A phenylalanine lies beside an isoleucine and an alanine on the surface of a penicillin-binding protein from Nautiliaceae, making a small nonpolar patch with a row of lysines nearby. This is the target site for a 79-residue minibinder. Every structure and binding effect described here is inferred by computation, and none has been measured.

Target sequence: MKKIFLFSFFFFFIIGCGYKPSSVYQNKILGNKIKPIVEVDVKNPRETIFLKDALNDAIYTILNKNIDFENYDTIIKVNPNSSSLSILDYDENGYPYLYRSSVVLKVEIVDKNKKKYNYTVSGSYDFTISTNSVITDQTQLDAYKKASINALNKLFAKITKEGIEK

Starting binder: QSELPPYELELPDEYYALRPEPGETEEERELLALFYLVRAAFDTTDDPEERREFYELLNRLVELIREAREERRRRERQQ

Computed backbone of the complex, before any changes:
Amino acid sequence: MKKIFLFSFFFFFIIGCGYKPSSVYQNKILGNKIKPIVEVDVKNPRETIFLKDALNDAIYTILNKNIDFENYDTIIKVNPNSSSLSILDYDENGYPYLYRSSVVLKVEIVDKNKKKYNYTVSGSYDFTISTNSVITDQTQLDAYKKASINALNKLFAKITKEGIEK
Amino acid sequence: QSELPPYELELPDEYYALRPEPGETEEERELLALFYLVRAAFDTTDDPEERREFYELLNRLVELIREAREERRRRERQQ
């Protein structure tokens, strides 16, 4: 019966008797304070700005964690690997109507023990434009940001899987 | 596109109705937040392998949420 007691003790002295299992599942890798780094894409410098905004937004709103460049637990370094804008559909007059922004991100996470984790994640965002409108740079960059947030959400889901499976 | 078999993965309706409970513990709050994060990933992916991976993770998260809720209720009944 030691296994049943040990299982109960393992399950619930970590959770129950400790009663302080705050952020156990993601904090195994991420901690509470994150230093975000986005590598510059010199060919697409405005995309780099929007990717940085996407990473900051994802840390604050998806992870509900803080950014700290000086006193951090974890570095998240995002490297833009590729981006594209595709036409998915045309209206009845043959003009582009439905677009897809797509990104692939390579992400390196360095925890406070200097252990490195590497991920490759993709994301996309589908959108339409108005009839008689021309797609603008701002619309493309906004879609790029949304695609990047979707890729980062998948990253965080994969990190959650690792935390749960321990 | 019909890349998936006729029984392609769909979440039970209860996974979209899952809500915080009054008196929930900090663990319950964390698990539910992770559930919402993974559910959003499931809803937005078009990769069948990722969809299956997130589906299995959501099932596991629901198990953990149910276990944490039952442990809380058991403690409340013992008082």

The binder's second helix sets Leu37 against that phenylalanine, the target's Phe156, while its third helix presents Glu50 and Glu53 to the target's Lys154, Lys158 and Lys161. Each variant is made from and compared with the parent, meaning the best design so far. All mutations are in the binder.

The predicted outcome of E27V/D46Y/F54D is a greatly destabilized complex. In the parent, Glu27 hydrogen-bonds to the target's Tyr25, loop residue Asp46 grazes its Arg100, and Phe54 rests on its Lys154 and Ala157. The variant cannot be placed reliably on the target. Trading an interface ring for a short carboxylate may be costly, but the three effects cannot be separated.

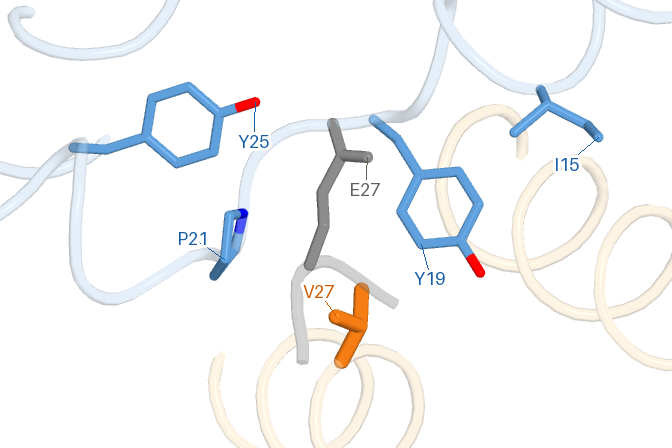
E27V is shown near the target's Tyr19, Pro21 and Tyr25, with the old side chain gray, the new one orange and target residues blue. In every panel, a dashed line is a polar contact in that particular model; the text goes by what most predictions agree on, which may be fewer bonds.

If the binder undergoes L37E/V38M/L57F, its complex is expected to form far less readily. The parent's Leu37 covers the target's Ile62, Phe156 and Ala157, Val38 meets its Ala157 and Thr160, and Leu57 lies against its Lys161. No dependable arrangement emerges for the variant. Burying a charge in the nonpolar patch is a plausible cause, though the two enlarged side chains may contribute.

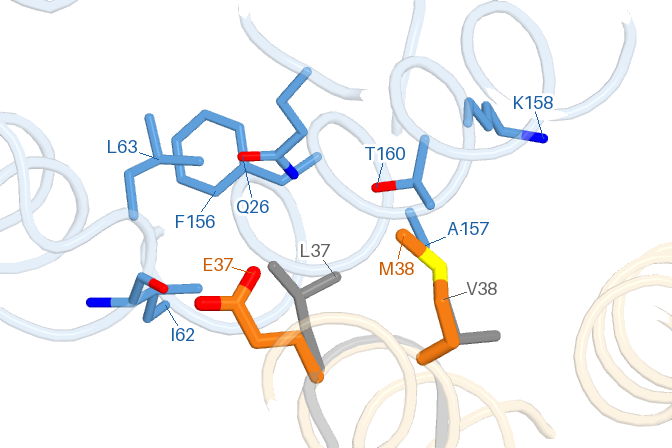
L37E and V38M are laid onto the parent's pose beside the target's Ile62, Phe156, Ala157 and Thr160.

The L37R/A40L/L61V variant is modelled as a strongly affinity-reducing change. Position 37 again receives a charge, now positive. The parent's Ala40 only brushes the target's Asn153, and Leu61 contacts its Ile164. The new contacts are uncertain, so crowding at 40 and lost reach at 61 are also possible explanations.

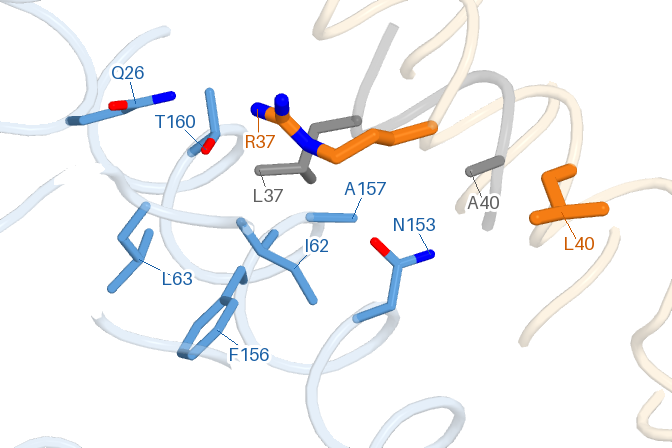
L37R and A40L are shown with the target's Ile62, Asn153 and Phe156.

Provided E53K is present, the binder's predicted hold loosens sharply. Glu53 forms salt bridges with the target's Lys158 and Lys161, whereas the lysine variant finds no convincing bound position. Repulsion between like charges is the natural inference.

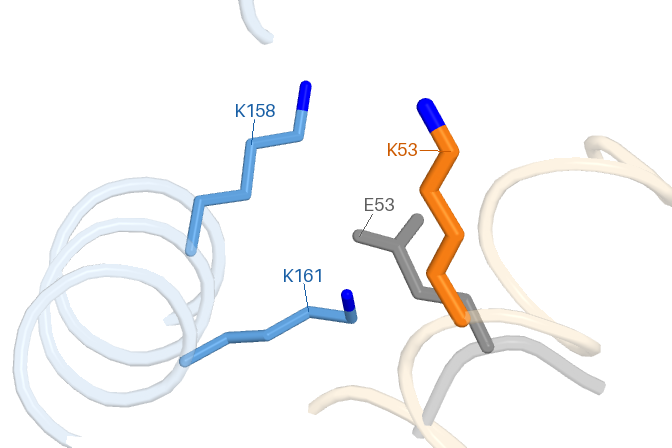
E53K is shown with the target's Lys158 and Lys161.

The computed outcome of E53R is a greatly destabilized complex, again without a trustworthy structure. Arginine spreads its charge more widely than lysine, but still brings a cation to the same two target lysines. Together, these single mutations suggest that the sign of the charge is the problem.

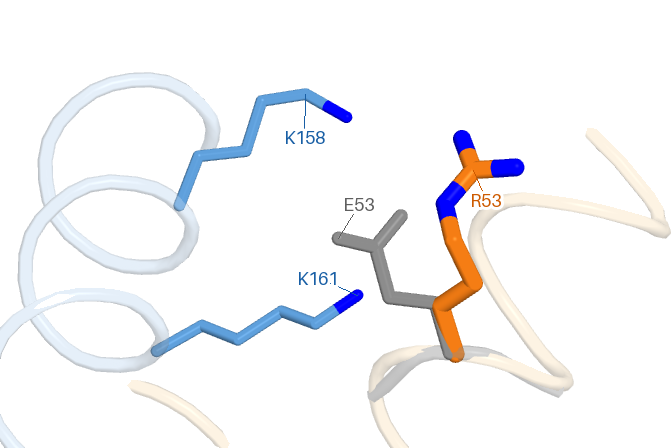
E53R is laid onto the parent's pose beside the target's Lys158 and Lys161.

If the binder undergoes E50Q, the complex is expected to form less readily. Glu50 lies against the target's Lys154 and pairs with the charges of both Lys154 and Lys158, while Gln50 merely skims Lys158. Because glutamine is nearly the same size, the loss probably reflects the missing negative charge.

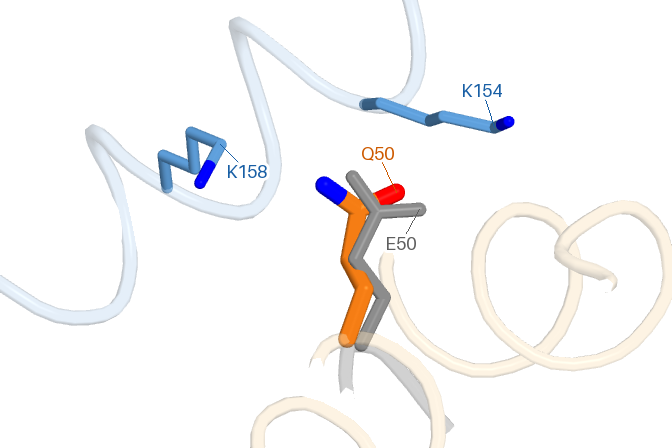
E50Q is shown with the target's Lys154 and Lys158.

The L34F variant is predicted to reduce affinity. From the second helix, leucine and phenylalanine both contact the target's Tyr25, Gln26 and Thr160, so the contacts do not explain the difference. The rigid ring may simply fit less comfortably.

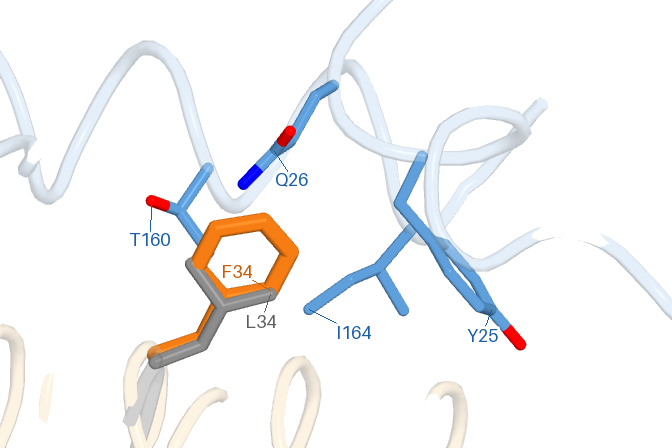
L34F is shown with the target's Tyr25, Gln26 and Thr160.

With E30D present, the binder's modelled hold stays about the same. Glu30, in the second helix, hydrogen-bonds to the backbone of the target's Ser23 and Val24 and leans on its Ser23 and Tyr25. The shorter aspartate meets the target's Ser22 instead, and binder Glu27 loses its hydrogen bond to Tyr25. These polar contacts appear to add little, perhaps because water competes for them. The starting design remains the parent.

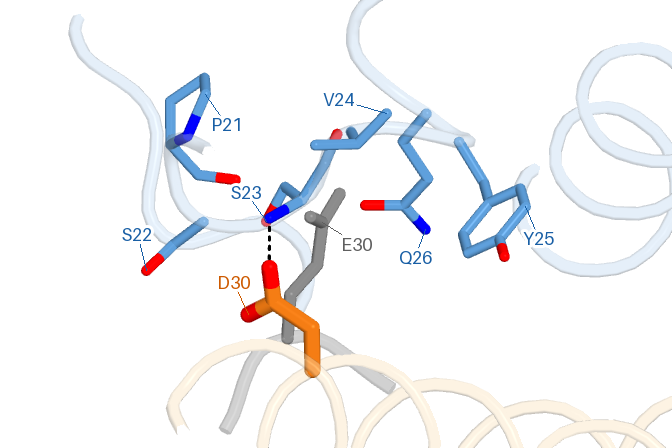
E30D is shown with the target's Ser22, Ser23, Val24 and Tyr25.

The predicted outcome of L37I is a greatly stabilized complex, and this variant becomes the parent. Like leucine, isoleucine covers the target's Ile62, Phe156 and Ala157 and makes a backbone hydrogen bond to its Asn153. Elsewhere, binder Glu53 loses its salt bridge to the target's Lys158. Nothing in these contacts explains the gain, although branching closer to the backbone may match the patch's shape better.

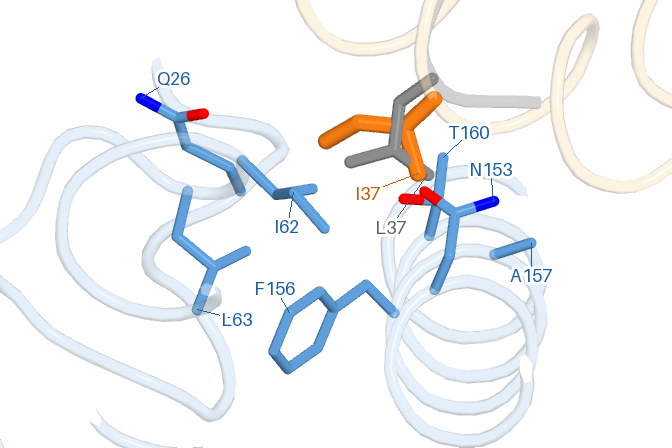
L37I is shown with the target's Ile62, Asn153, Phe156 and Ala157.

If this parent undergoes A33I/V38A/D46L, its complex is expected to form more readily, and all three mutations are carried forward. Neither Ala33 nor Asp46 has a steady partner in the parent, but Ile33 reaches the target's loop residue Asn64, and Leu46 meets its strand residue Arg100. Such polar residues have carbon segments against which a nonpolar side chain can settle. Ala38 gives up valine's contact with the target's Thr160 and only grazes its Ala157.

Meanwhile, binder Glu50 and Glu53 gain packing against the target's Lys154 and Lys161, respectively, although Glu53 loses its remaining salt bridge and Leu57 leaves the target's Ile164. The added contacts may outweigh the losses, but no single mutation can take the credit.

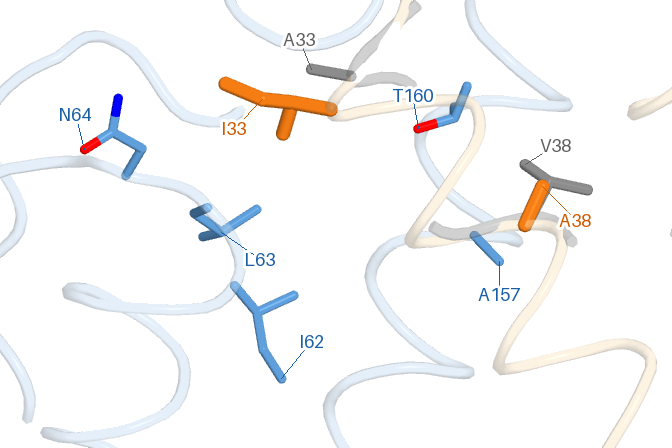
V38A and A33I are shown with the target's Asn64, Ala157 and Thr160.

The E27Y/A41K/L61P variant is computed to reduce affinity severely. In the parent, Glu27 lightly touches the target's Lys20 and Ser22, Ala41 sits just within reach of its Asn153, Lys154 and Ala157, and Leu61 rests on its Ile164. The variant has no reliable bound structure. Lys41 could crowd or repel the target's Lys154, and proline could distort the third helix, but neither effect is isolated.

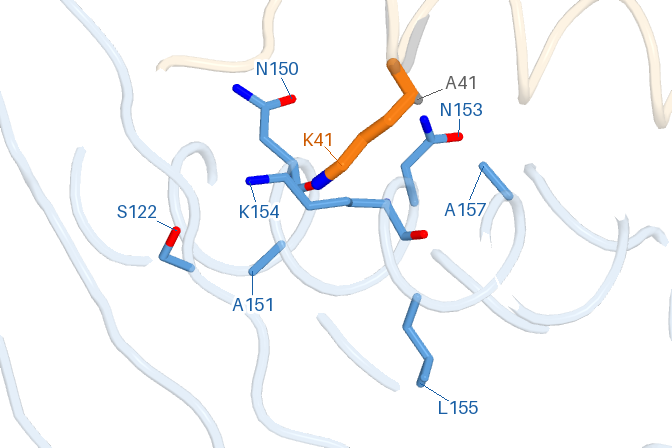
A41K is laid onto the parent's pose beside the target's Asn153, Lys154 and Ala157.

Provided L57H is present, the binder's hold is predicted to loosen. Leu57, in the third helix, spans the target's Thr160 and Lys161, whereas histidine keeps only Lys161. Binder Glu53 also slips off that lysine, though Leu34 gains the target's Ile164. A polar ring probably covers the carbon atoms here less well than leucine does.

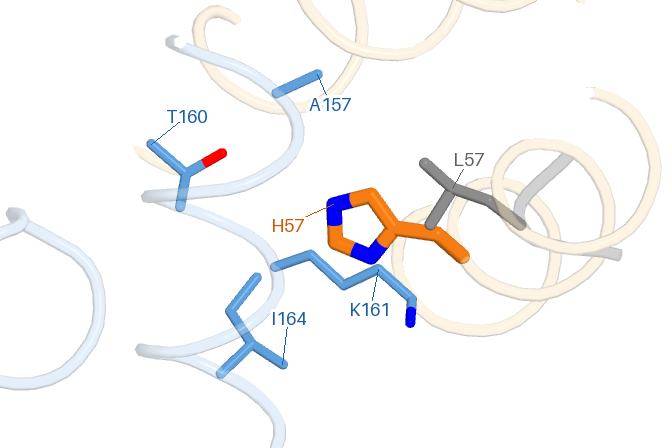
L57H is shown with the target's Thr160, Lys161 and Ile164.

The modelled outcome of L64F is an essentially unchanged stability. Leu64, farther along the third helix, scarcely reaches the target's Ile164, while phenylalanine contacts both that residue and the target's Tyr25. Extra contact need not bring a net benefit, and the parent keeps its leucine.

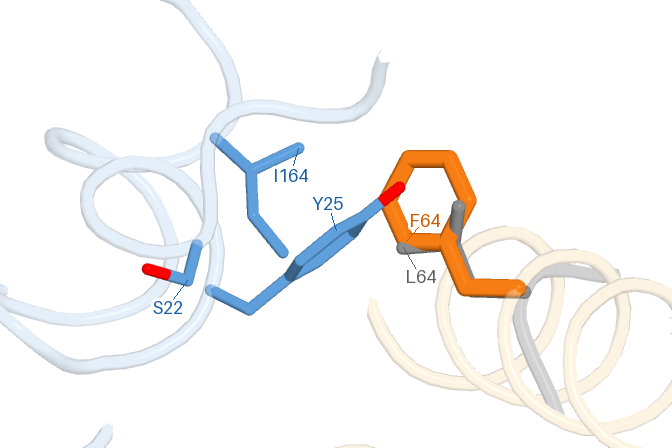
L64F is shown with the target's Ser22, Tyr25 and Ile164.

If the binder undergoes I37H, the complex is expected to form far less readily. Histidine retains the target's Ile62 but loses its Phe156 and Ala157, along with the backbone hydrogen bond to its Asn153. Other contacts shift too: binder Ala41 and Thr45 engage the target's Lys154 as Glu50 stops packing there, and Leu57 moves from the target's Thr160 to Ala157. The patch seems to prefer an aliphatic partner, consistent with the variants that placed glutamate or arginine here.

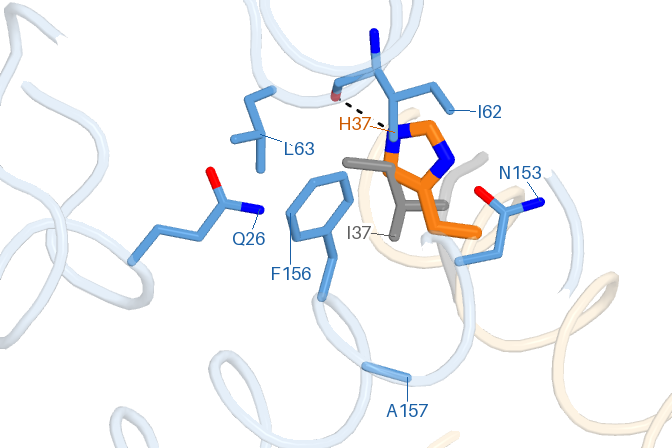
I37H is shown with the target's Ile62, Asn153, Phe156 and Ala157.

The L46F/E53V/R60I variant is predicted to be a strongly affinity-reducing change. Phe46 keeps only a trace of leucine's contact with the target's Arg100. Val53 still lies against the target's Lys161 but offers no opposing charge, and Ile60 settles on its Ile164, which Arg60 only brushed. Binder Ala41 replaces Glu50 in packing against the target's Lys154, Leu57 shifts from its Thr160 to Ala157, and Leu64 gains its Tyr25. Poorer loop packing and the lost charge are both plausible causes.

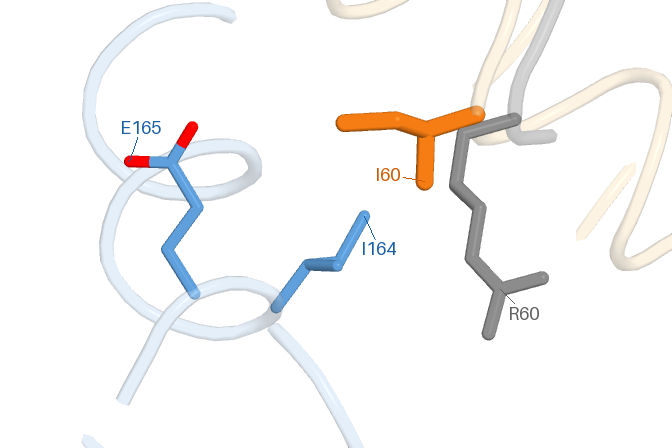
R60I is shown with the target's Ile164 and Glu165.

The best design overall carries A33I/L37I/V38A/D46L and ranks far above the start, with a confidently predicted interface.

Its sequence: QSELPPYELELPDEYYALRPEPGETEEERELLILFYIARAAFDTTLDPEERREFYELLNRLVELIREAREERRRRERQQ

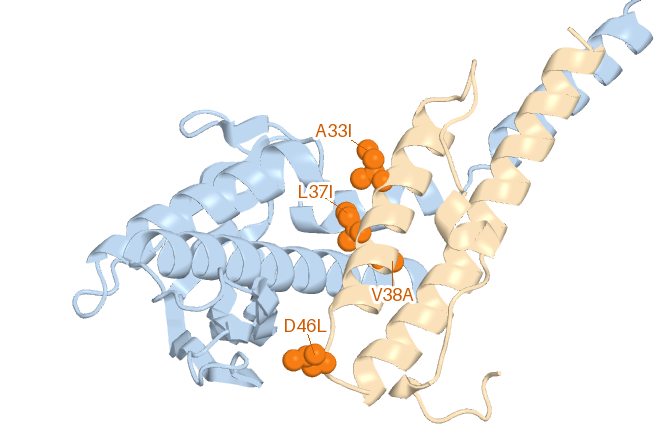
The whole final complex is shown with the target pale blue, the binder pale orange and the A33I/L37I/V38A/D46L side chains as orange spheres.

The predictions favor a binder with an aliphatic side chain at position 37, isoleucine above leucine, covering the target's Ile62, Phe156 and Ala157. Around it, they prefer leucine to phenylalanine at 34 and to histidine at 57. Phe54 lies across the target's Lys154, Ala157 and Lys158, Leu61 meets its Ile164 and Thr44 its Asn150, though none is tested alone. Ile33, Ala38 and Leu46 are favored as a set, extending the interface to the target's Asn64 and Arg100.

Opposite the target's lysines, the predictions favor glutamate at 50 for its salt bridges, and glutamate over a cation at 53, where the best design makes no salt bridge. Positions 30 and 64 tolerate the substitutions tried. The changes to avoid are a polar or charged residue at 37, a positive charge at 53 and the loss of negative charge at 50.